The target was an antibiotic biosynthesis monooxygenase from Mycobacterium.

Target sequence: MTVTVTLELRFKPEEVAAGRELMGRTLEVTRAFEGNVRTYTLVDADDEAHWLIYEIWESVEADDAYRAFRAGEGKVTQLPPLLAAPPVKTRYVDSDI

Starting antibody Fv, numbered sequentially along each chain: VH: EVQLQQSGPELVQPGASVKISCKTSGYLILALIVHWVKQSHGKSLEWIGGIRGFNGATSYKQSFKDKATLTVDKSSSTAYMELNSLTSEDSAVYYCATRRLGYWGQGTLVTVSA VL: DILLTQSPAILSVSPGERVSFSCRASQSVYNNLHWFQQRINGSPRLLIEYRNHRASGIPSRFSGSGSGTDFTLTINSVESEDIADYYCQQGYSSFRTFGSGTKLEIK

The predicted pose of the binder on its target:
Amino acid sequence: MTVTVTLELRFKPEEVAAGRELMGRTLEVTRAFEGNVRTYTLVDADDEAHWLIYEIWESVEADDAYRAFRAGEGKVTQLPPLLAAPPVKTRYVDSDI
Amino acid sequence: EVQLQQSGPELVQPGASVKISCKTSGYLILALIVHWVKQSHGKSLEWIGGIRGFNGATSYKQSFKDKATLTVDKSSSTAYMELNSLTSEDSAVYYCATRRLGYWGQGTLVTVSA
Amino acid sequence: DILLTQSPAILSVSPGERVSFSCRASQSVYNNLHWFQQRINGSPRLLIEYRNHRASGIPSRFSGSGSGTDFTLTINSVESEDIADYYCQQGYSSFRTFGSGTKLEIK
């Protein structure tokens, strides 16, 4: 069963340009990671510093493998300094409605 | 874009081993699983196994567990498949493929003959 | 292992005709079913991923449908360059499997 993951990012206003460049490189790897079905980059229409990364993974196991990668060798150490708040990750399953 | 370059054709004797290489795009190998696929002449595609670049975790089709060994060298961005105890049934083209089998190497012909 | 059964083994059609390829899985693979083309002497080429999404550069005459255990690849107007073998492949389990293939012939 596929799972959907959202990653909410709040950049410092002065760091939005740097955030865009970093996320472009970061998400290239995300989209190449085995088990990523699709990843969308969404920007709040009223706040360019507020982003939602919308990820579809083949399974919970695929998402878990990706998170393990990002916790270790794939860690993006350049991201936290650009953020005004910690990222918020939420994992969803499909509803029957 | 991911590019895969495989080592050249091999002509080997029965009982020998062969090691096929698959060089991938540099730093992206850590995010990838490199899959290996066998195709005997005139036959369908047969998945052999796969190896995850960042941690070396492997999966094998049951029939290949004692035949194939998959490894990865992160520093050279190269995946390897070693085939042991070769017989005529192992003569085939072998492919590496990655990014959910969306990118394929050119294939490596292995011919096992006396 | 998840068995993929492709039928028929050979499809023979005229240029411009609509053709459909069938793939049946031994258990549900949800939408994790992919289609490949292989021309003679060529490497496999991804056509359709995740049931119905065309890969980059694939002509719009190719489409995929189905779900669960029954899947279809369709070429709505066959061209001579479509002469090839066609394979389905499941990615639902960590052990990937391919179908036995369907050969497309153009008469």

All structures and effects on binding described here were computed, not measured.

## Variant 1

This variant had lysine in place of VH Leu28, leucine in place of VH Phe54 and tyrosine in place of VL Asn32. Leu28 had no steady contact, Phe54 packed against target Phe33 and Phe69, and Asn32 hydrogen-bonded to target Glu58. The combination was predicted to be strongly deleterious. No reliable binding mode emerged, and no single change could be blamed.

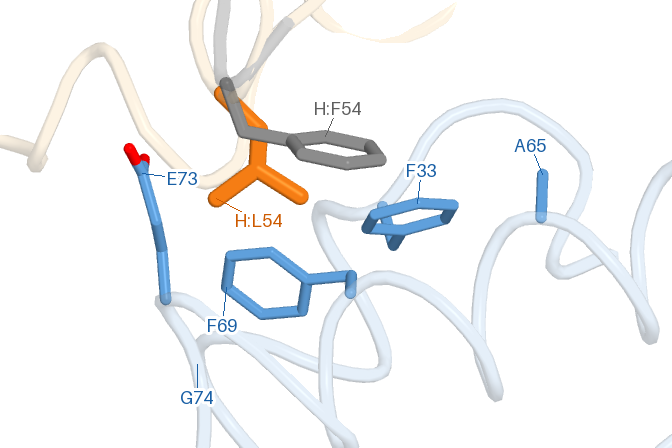
Leucine (orange) in place of VH Phe54 (gray), overlaid on the starting pose near target Phe33 and Phe69 (blue). Throughout, dashed lines are the polar contacts of just the one model drawn; the text counts only contacts that most of the models share.

## Variant 2

Leucine was tried in place of VH Ala31, in CDR-H1, which only grazed target Val29, Ala32, Phe33 and Glu34. The change was predicted to be beneficial, and this variant became the template. Leu31 packed against target Ala32 and Phe33 and formed a backbone hydrogen bond with Glu34. The larger side chain probably filled this hydrophobic patch better, although neighboring contacts also shifted.

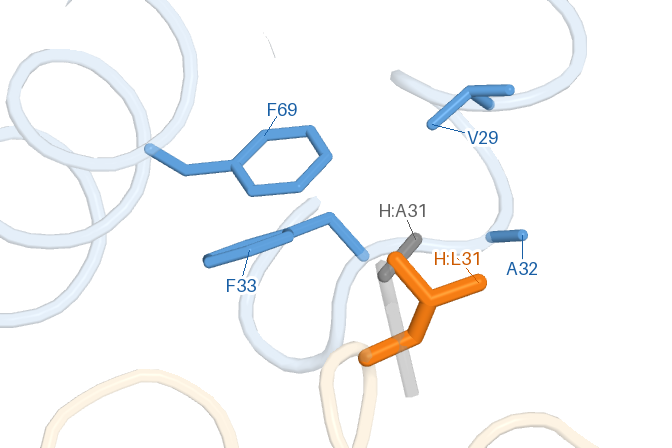
Leucine in place of VH Ala31, with target Val29, Ala32, Phe33 and Phe69.

## Variant 3

Tryptophan was placed in CDR-H2, in place of VH Arg52. The arginine lay against target Phe33 and Ala65, hydrogen-bonded to the Glu34 backbone and formed a salt bridge with Glu61. A strongly deleterious effect was predicted. The complex could not be modelled confidently, perhaps because nothing in this template compensated for the lost polar contacts.

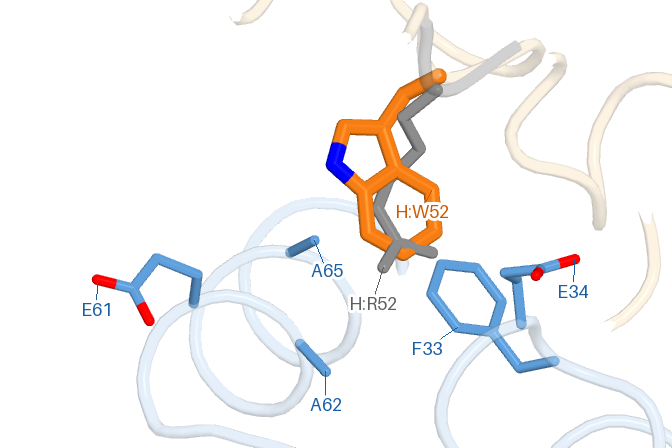
Tryptophan in place of VH Arg52, with target Phe33, Glu34, Glu61 and Ala65.

## Variant 4

Arginine in place of VH Asn55, which lacked a steady contact, accompanied asparagine in place of VH Arg99, whose backbone bonded to target Glu34. The pair was predicted to be deleterious. Asn99 kept the bond and Arg55 merely brushed target Ala68, while VH Tyr27 lost its hydrogen bond to the target Ala32 backbone, a possible contributor.

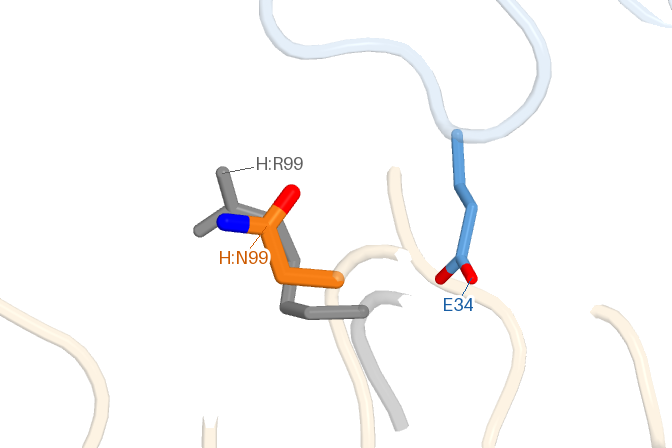
Asparagine in place of VH Arg99, with target Glu34.

## Variant 5

Valine was tested in place of VH Ile33, which packed against target Glu34 and bonded to it through the backbone. The prediction was neutral. Valine preserved both contacts, suggesting that the extra methyl group mattered little.

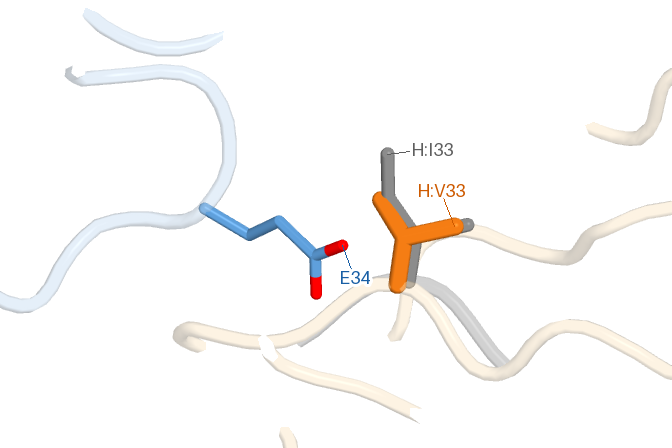
Valine in place of VH Ile33, with target Glu34.

## Variant 6

This variant carried aspartate in place of VH Leu30, which rested on target Phe69, and phenylalanine in place of VL Tyr92, which scarcely reached target Met1. Together they were predicted to be neutral. Asp30 gave up the packing and sat near the like-charged target Glu73. Closer contacts of Phe92 with target Met1, and of VH Phe54 with target Phe33 and Ala65, may have offset this.

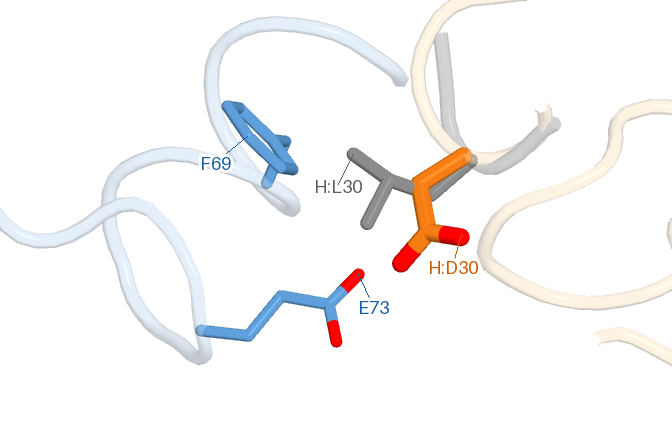
Aspartate in place of VH Leu30, with target Phe69 and Glu73.

## Variant 7

Isoleucine was introduced in place of VH Leu32, which had only marginal contact with target Glu34. The change was predicted to be neutral. Its isomer remained equally peripheral, which probably explained the tolerance.

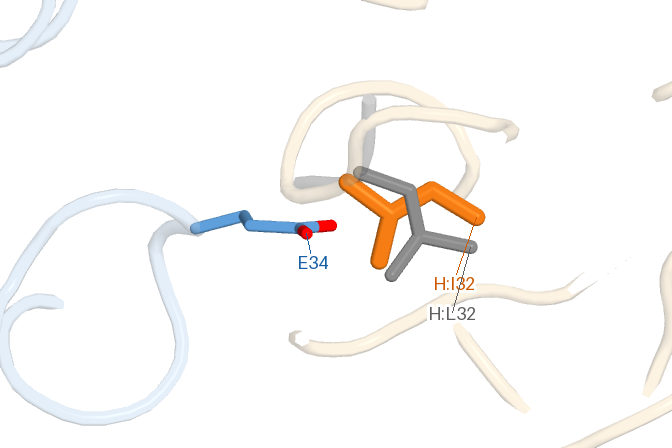
Isoleucine in place of VH Leu32, with target Glu34.

## Variant 8

Phenylalanine in place of VH Leu30 was combined with asparagine in place of VH Leu31. Leu30 contacted target Phe69, and Leu31 contacted target Ala32, Phe33 and the Glu34 backbone. This pair was predicted to be strongly deleterious and yielded no dependable pose. Polar asparagine plausibly suited the hydrophobic patch poorly, though the bulk of Phe30 could also have interfered.

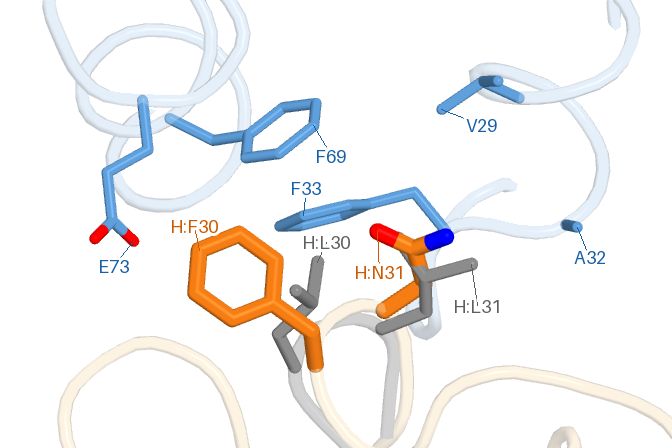
Phenylalanine in place of VH Leu30 and asparagine in place of VH Leu31, with target Ala32, Phe33 and Phe69.

## Variant 9

Serine in place of VH Arg100, in CDR-H3, came with glutamate in place of VL Asn32, in CDR-L1. Arg100 formed a backbone bond to target Glu34 and a salt bridge with Glu58, while Asn32 had no steady partner in this template. A strongly beneficial effect was predicted, and both changes entered the template.

Ser100 kept the backbone bond and hydrogen-bonded to target Glu58. Glu32 packed against target Met1 and Thr2 and bonded to the Thr2 backbone, while VH Phe54 gained contact with target Phe33 and Ala65. The smaller serine may have allowed a closer fit as the longer glutamate secured the target's N-terminus, but their contributions were not separated.

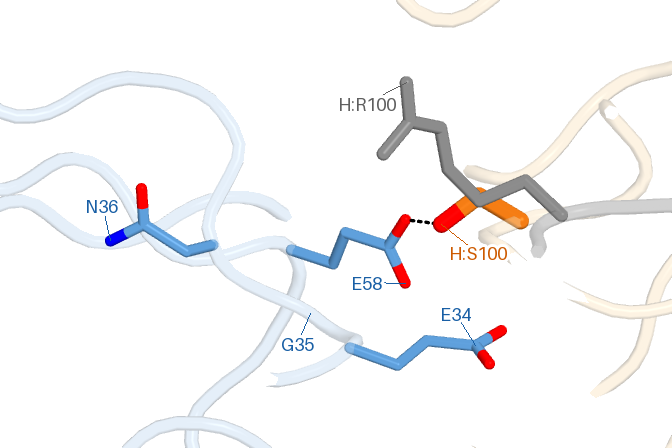
Serine in place of VH Arg100, with target Glu34 and Glu58.

## Variant 10

Arginine was tried in place of VL Tyr30, which made no consistent contact. It was predicted to be beneficial and was carried forward. Arg30 packed against target Asp94 and formed a salt bridge with it, so a long, positive side chain apparently recruited an unused acidic partner.

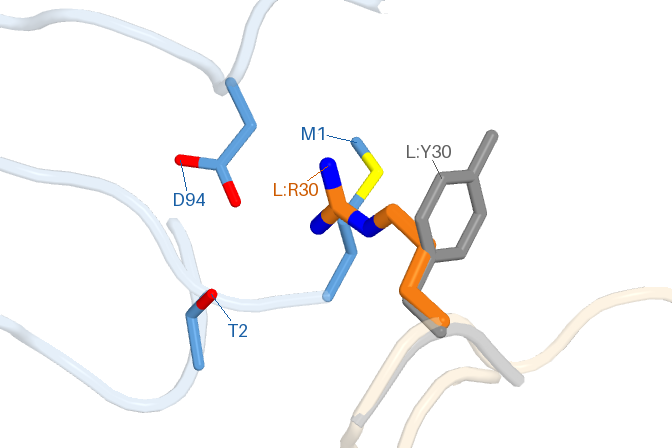
Arginine in place of VL Tyr30, with target Met1, Thr2 and Asp94.

## Variant 11

Tryptophan in place of VH Arg52 was paired with lysine in place of VH Arg99. Arg52 still contacted target Phe33, Glu34, Glu61 and Ala65, and the Arg99 backbone bonded to Glu34. The outcome was predicted to be strongly deleterious. Lys99 retained its bond, and Trp52 lay against target Phe33, Glu34 and Ala65 but made no polar contacts. Leaving Glu61 without its salt bridge was a likely cost, although Lys99 may have contributed.

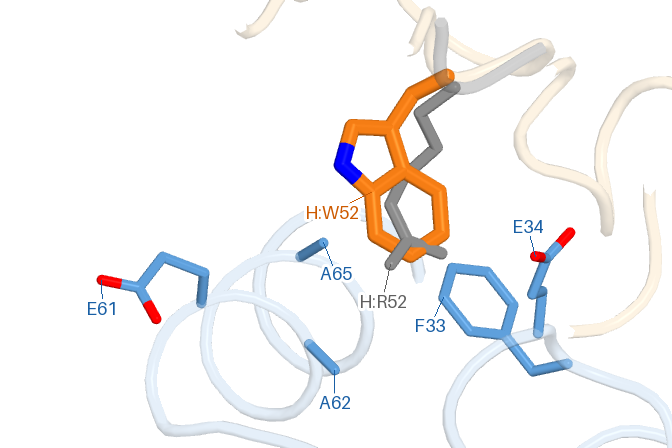
Tryptophan in place of VH Arg52, with target Phe33, Glu34, Glu61 and Ala65.

## Variant 12

Here VL carried histidine in place of Glu32, which engaged target Met1 and Thr2, and valine in place of Arg96, which formed a salt bridge with target Glu58. The changes were predicted to be strongly deleterious. His32 kept only the packing against Thr2, and Val96 had no steady contact. Either lost polar interaction could have been responsible.

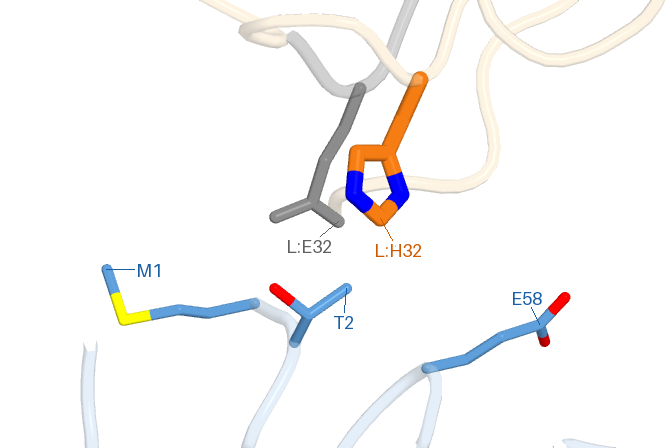
Histidine in place of VL Glu32, with target Met1, Thr2 and Glu58.

## Variant 13

Phenylalanine was tested alone in place of VL Tyr92, which now packed against target Met1 and shared a backbone hydrogen bond with it. The predicted effect was neutral. Both contacts persisted, implying that the hydroxyl was dispensable.

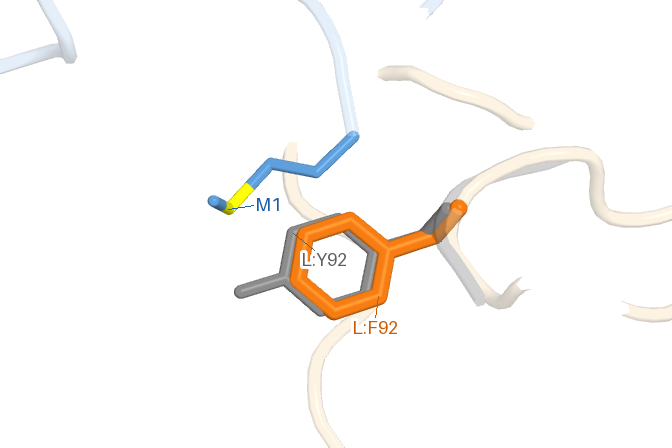
Phenylalanine in place of VL Tyr92, with target Met1.

## Variant 14

Tyrosine in place of VH Phe54, which lay against target Ala68 and Phe69, was combined with glutamine in place of VL Arg96, the partner of target Glu58. The variant was predicted to be deleterious. Tyr54 contacted target Phe69 and Glu73 instead, and uncharged Gln96 lost the salt bridge. That loss, shared with variant 12, suggested a need for positive charge here, though neither variant isolated it.

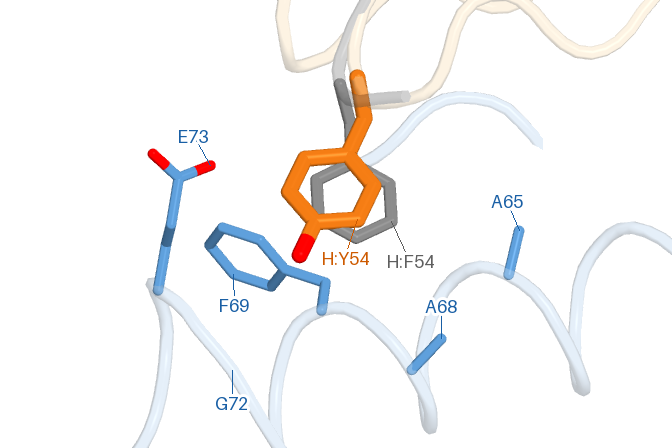
Tyrosine in place of VH Phe54, with target Ala68, Phe69 and Glu73.

## Variant 15

Lysine was introduced in place of VH Ile33, which contacted target Glu34 through side chain and backbone. This change was predicted to be neutral. Lys33 kept both contacts and added a salt bridge to target Glu61, perhaps redundantly, since VH Arg52 already paired with that residue in the template.

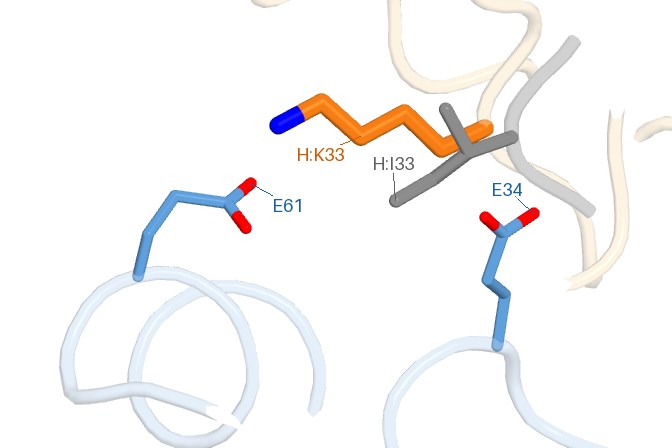
Lysine in place of VH Ile33, with target Glu34 and Glu61.

## Variant 16

This variant combined lysine in place of VH Ile33, tryptophan in place of VH Arg52 and threonine in place of VL Gly91. Ile33 contacted target Glu34, Arg52 contacted target Phe33, Glu34, Glu61 and Ala65, and Gly91 only grazed target Met1. The combination was predicted to be beneficial, and all three changes were kept.

Lys33 formed the salt bridge to target Glu61. Trp52 hydrogen-bonded to Glu61 and packed against target Phe33, Glu34, Ala62 and Ala65, while Thr91 added a backbone bond to target Met1. Lysine probably took over the charge pairing missing in variants 3 and 11, freeing position 52 for a large ring, although the share due to Thr91 was unresolved.

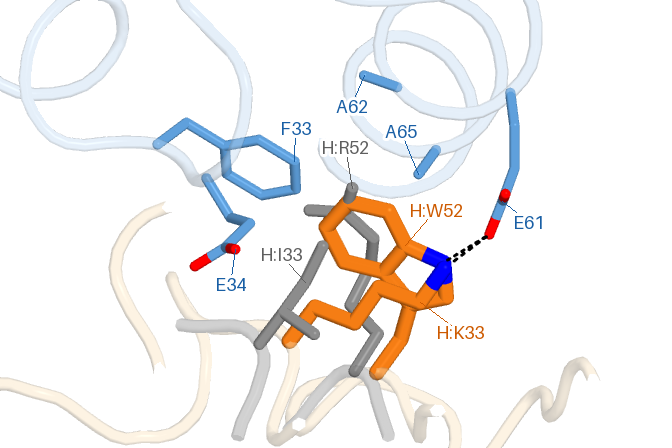
Tryptophan in place of VH Arg52 and lysine in place of VH Ile33, with target Phe33, Glu34, Glu61, Ala62 and Ala65.

## Final design and target preferences

Variant 16 was the best design overall, with a confidently modelled interface and a large predicted improvement over the start.

Final sequence: VH: EVQLQQSGPELVQPGASVKISCKTSGYLILLLKVHWVKQSHGKSLEWIGGIWGFNGATSYKQSFKDKATLTVDKSSSTAYMELNSLTSEDSAVYYCATRSLGYWGQGTLVTVSA VL: DILLTQSPAILSVSPGERVSFSCRASQSVRNELHWFQQRINGSPRLLIEYRNHRASGIPSRFSGSGSGTDFTLTINSVESEDIADYYCQQTYSSFRTFGSGTKLEIK

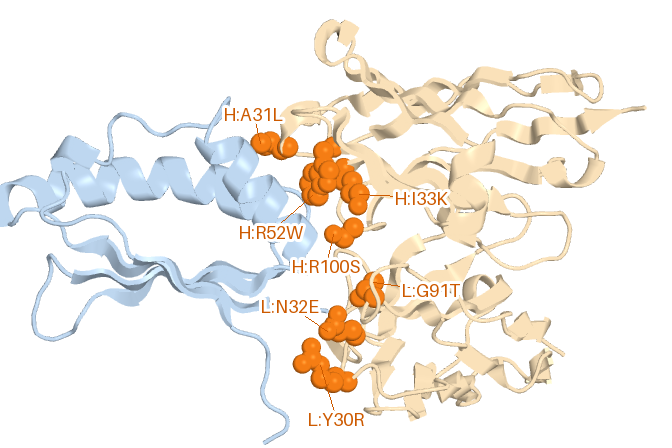
The final complex, with the target in pale blue, the binder in pale orange and changed side chains as orange spheres.

The predictions favored hydrophobic cover for the target's helical patch around Phe33, Ala65 and Phe69, supplied by VH Leu31, Phe54 and, alongside Lys33, Trp52. Target Glu34 was held by VH His35 and the backbone at VH 31, 33, 99 and 100. The other acidic residues favored positive partners: VH Lys33 or Arg52 for Glu61, VL Arg96 for Glu58 and VL Arg30 for Asp94, although the last salt bridge was absent from the final model. Small, polar VH Ser100 and longer VL Glu32 were favored as a pair, with Glu32, Thr91 and an aromatic residue at VL 92 holding the target's N-terminus.

The predictions argued against leaving target Glu61 without a positive partner. Less conclusively, because these changes came in combinations, they also disfavored removing the charge at VL 96, a polar residue at VH 31, and replacing VH Phe54, VH Arg99 or VL Glu32.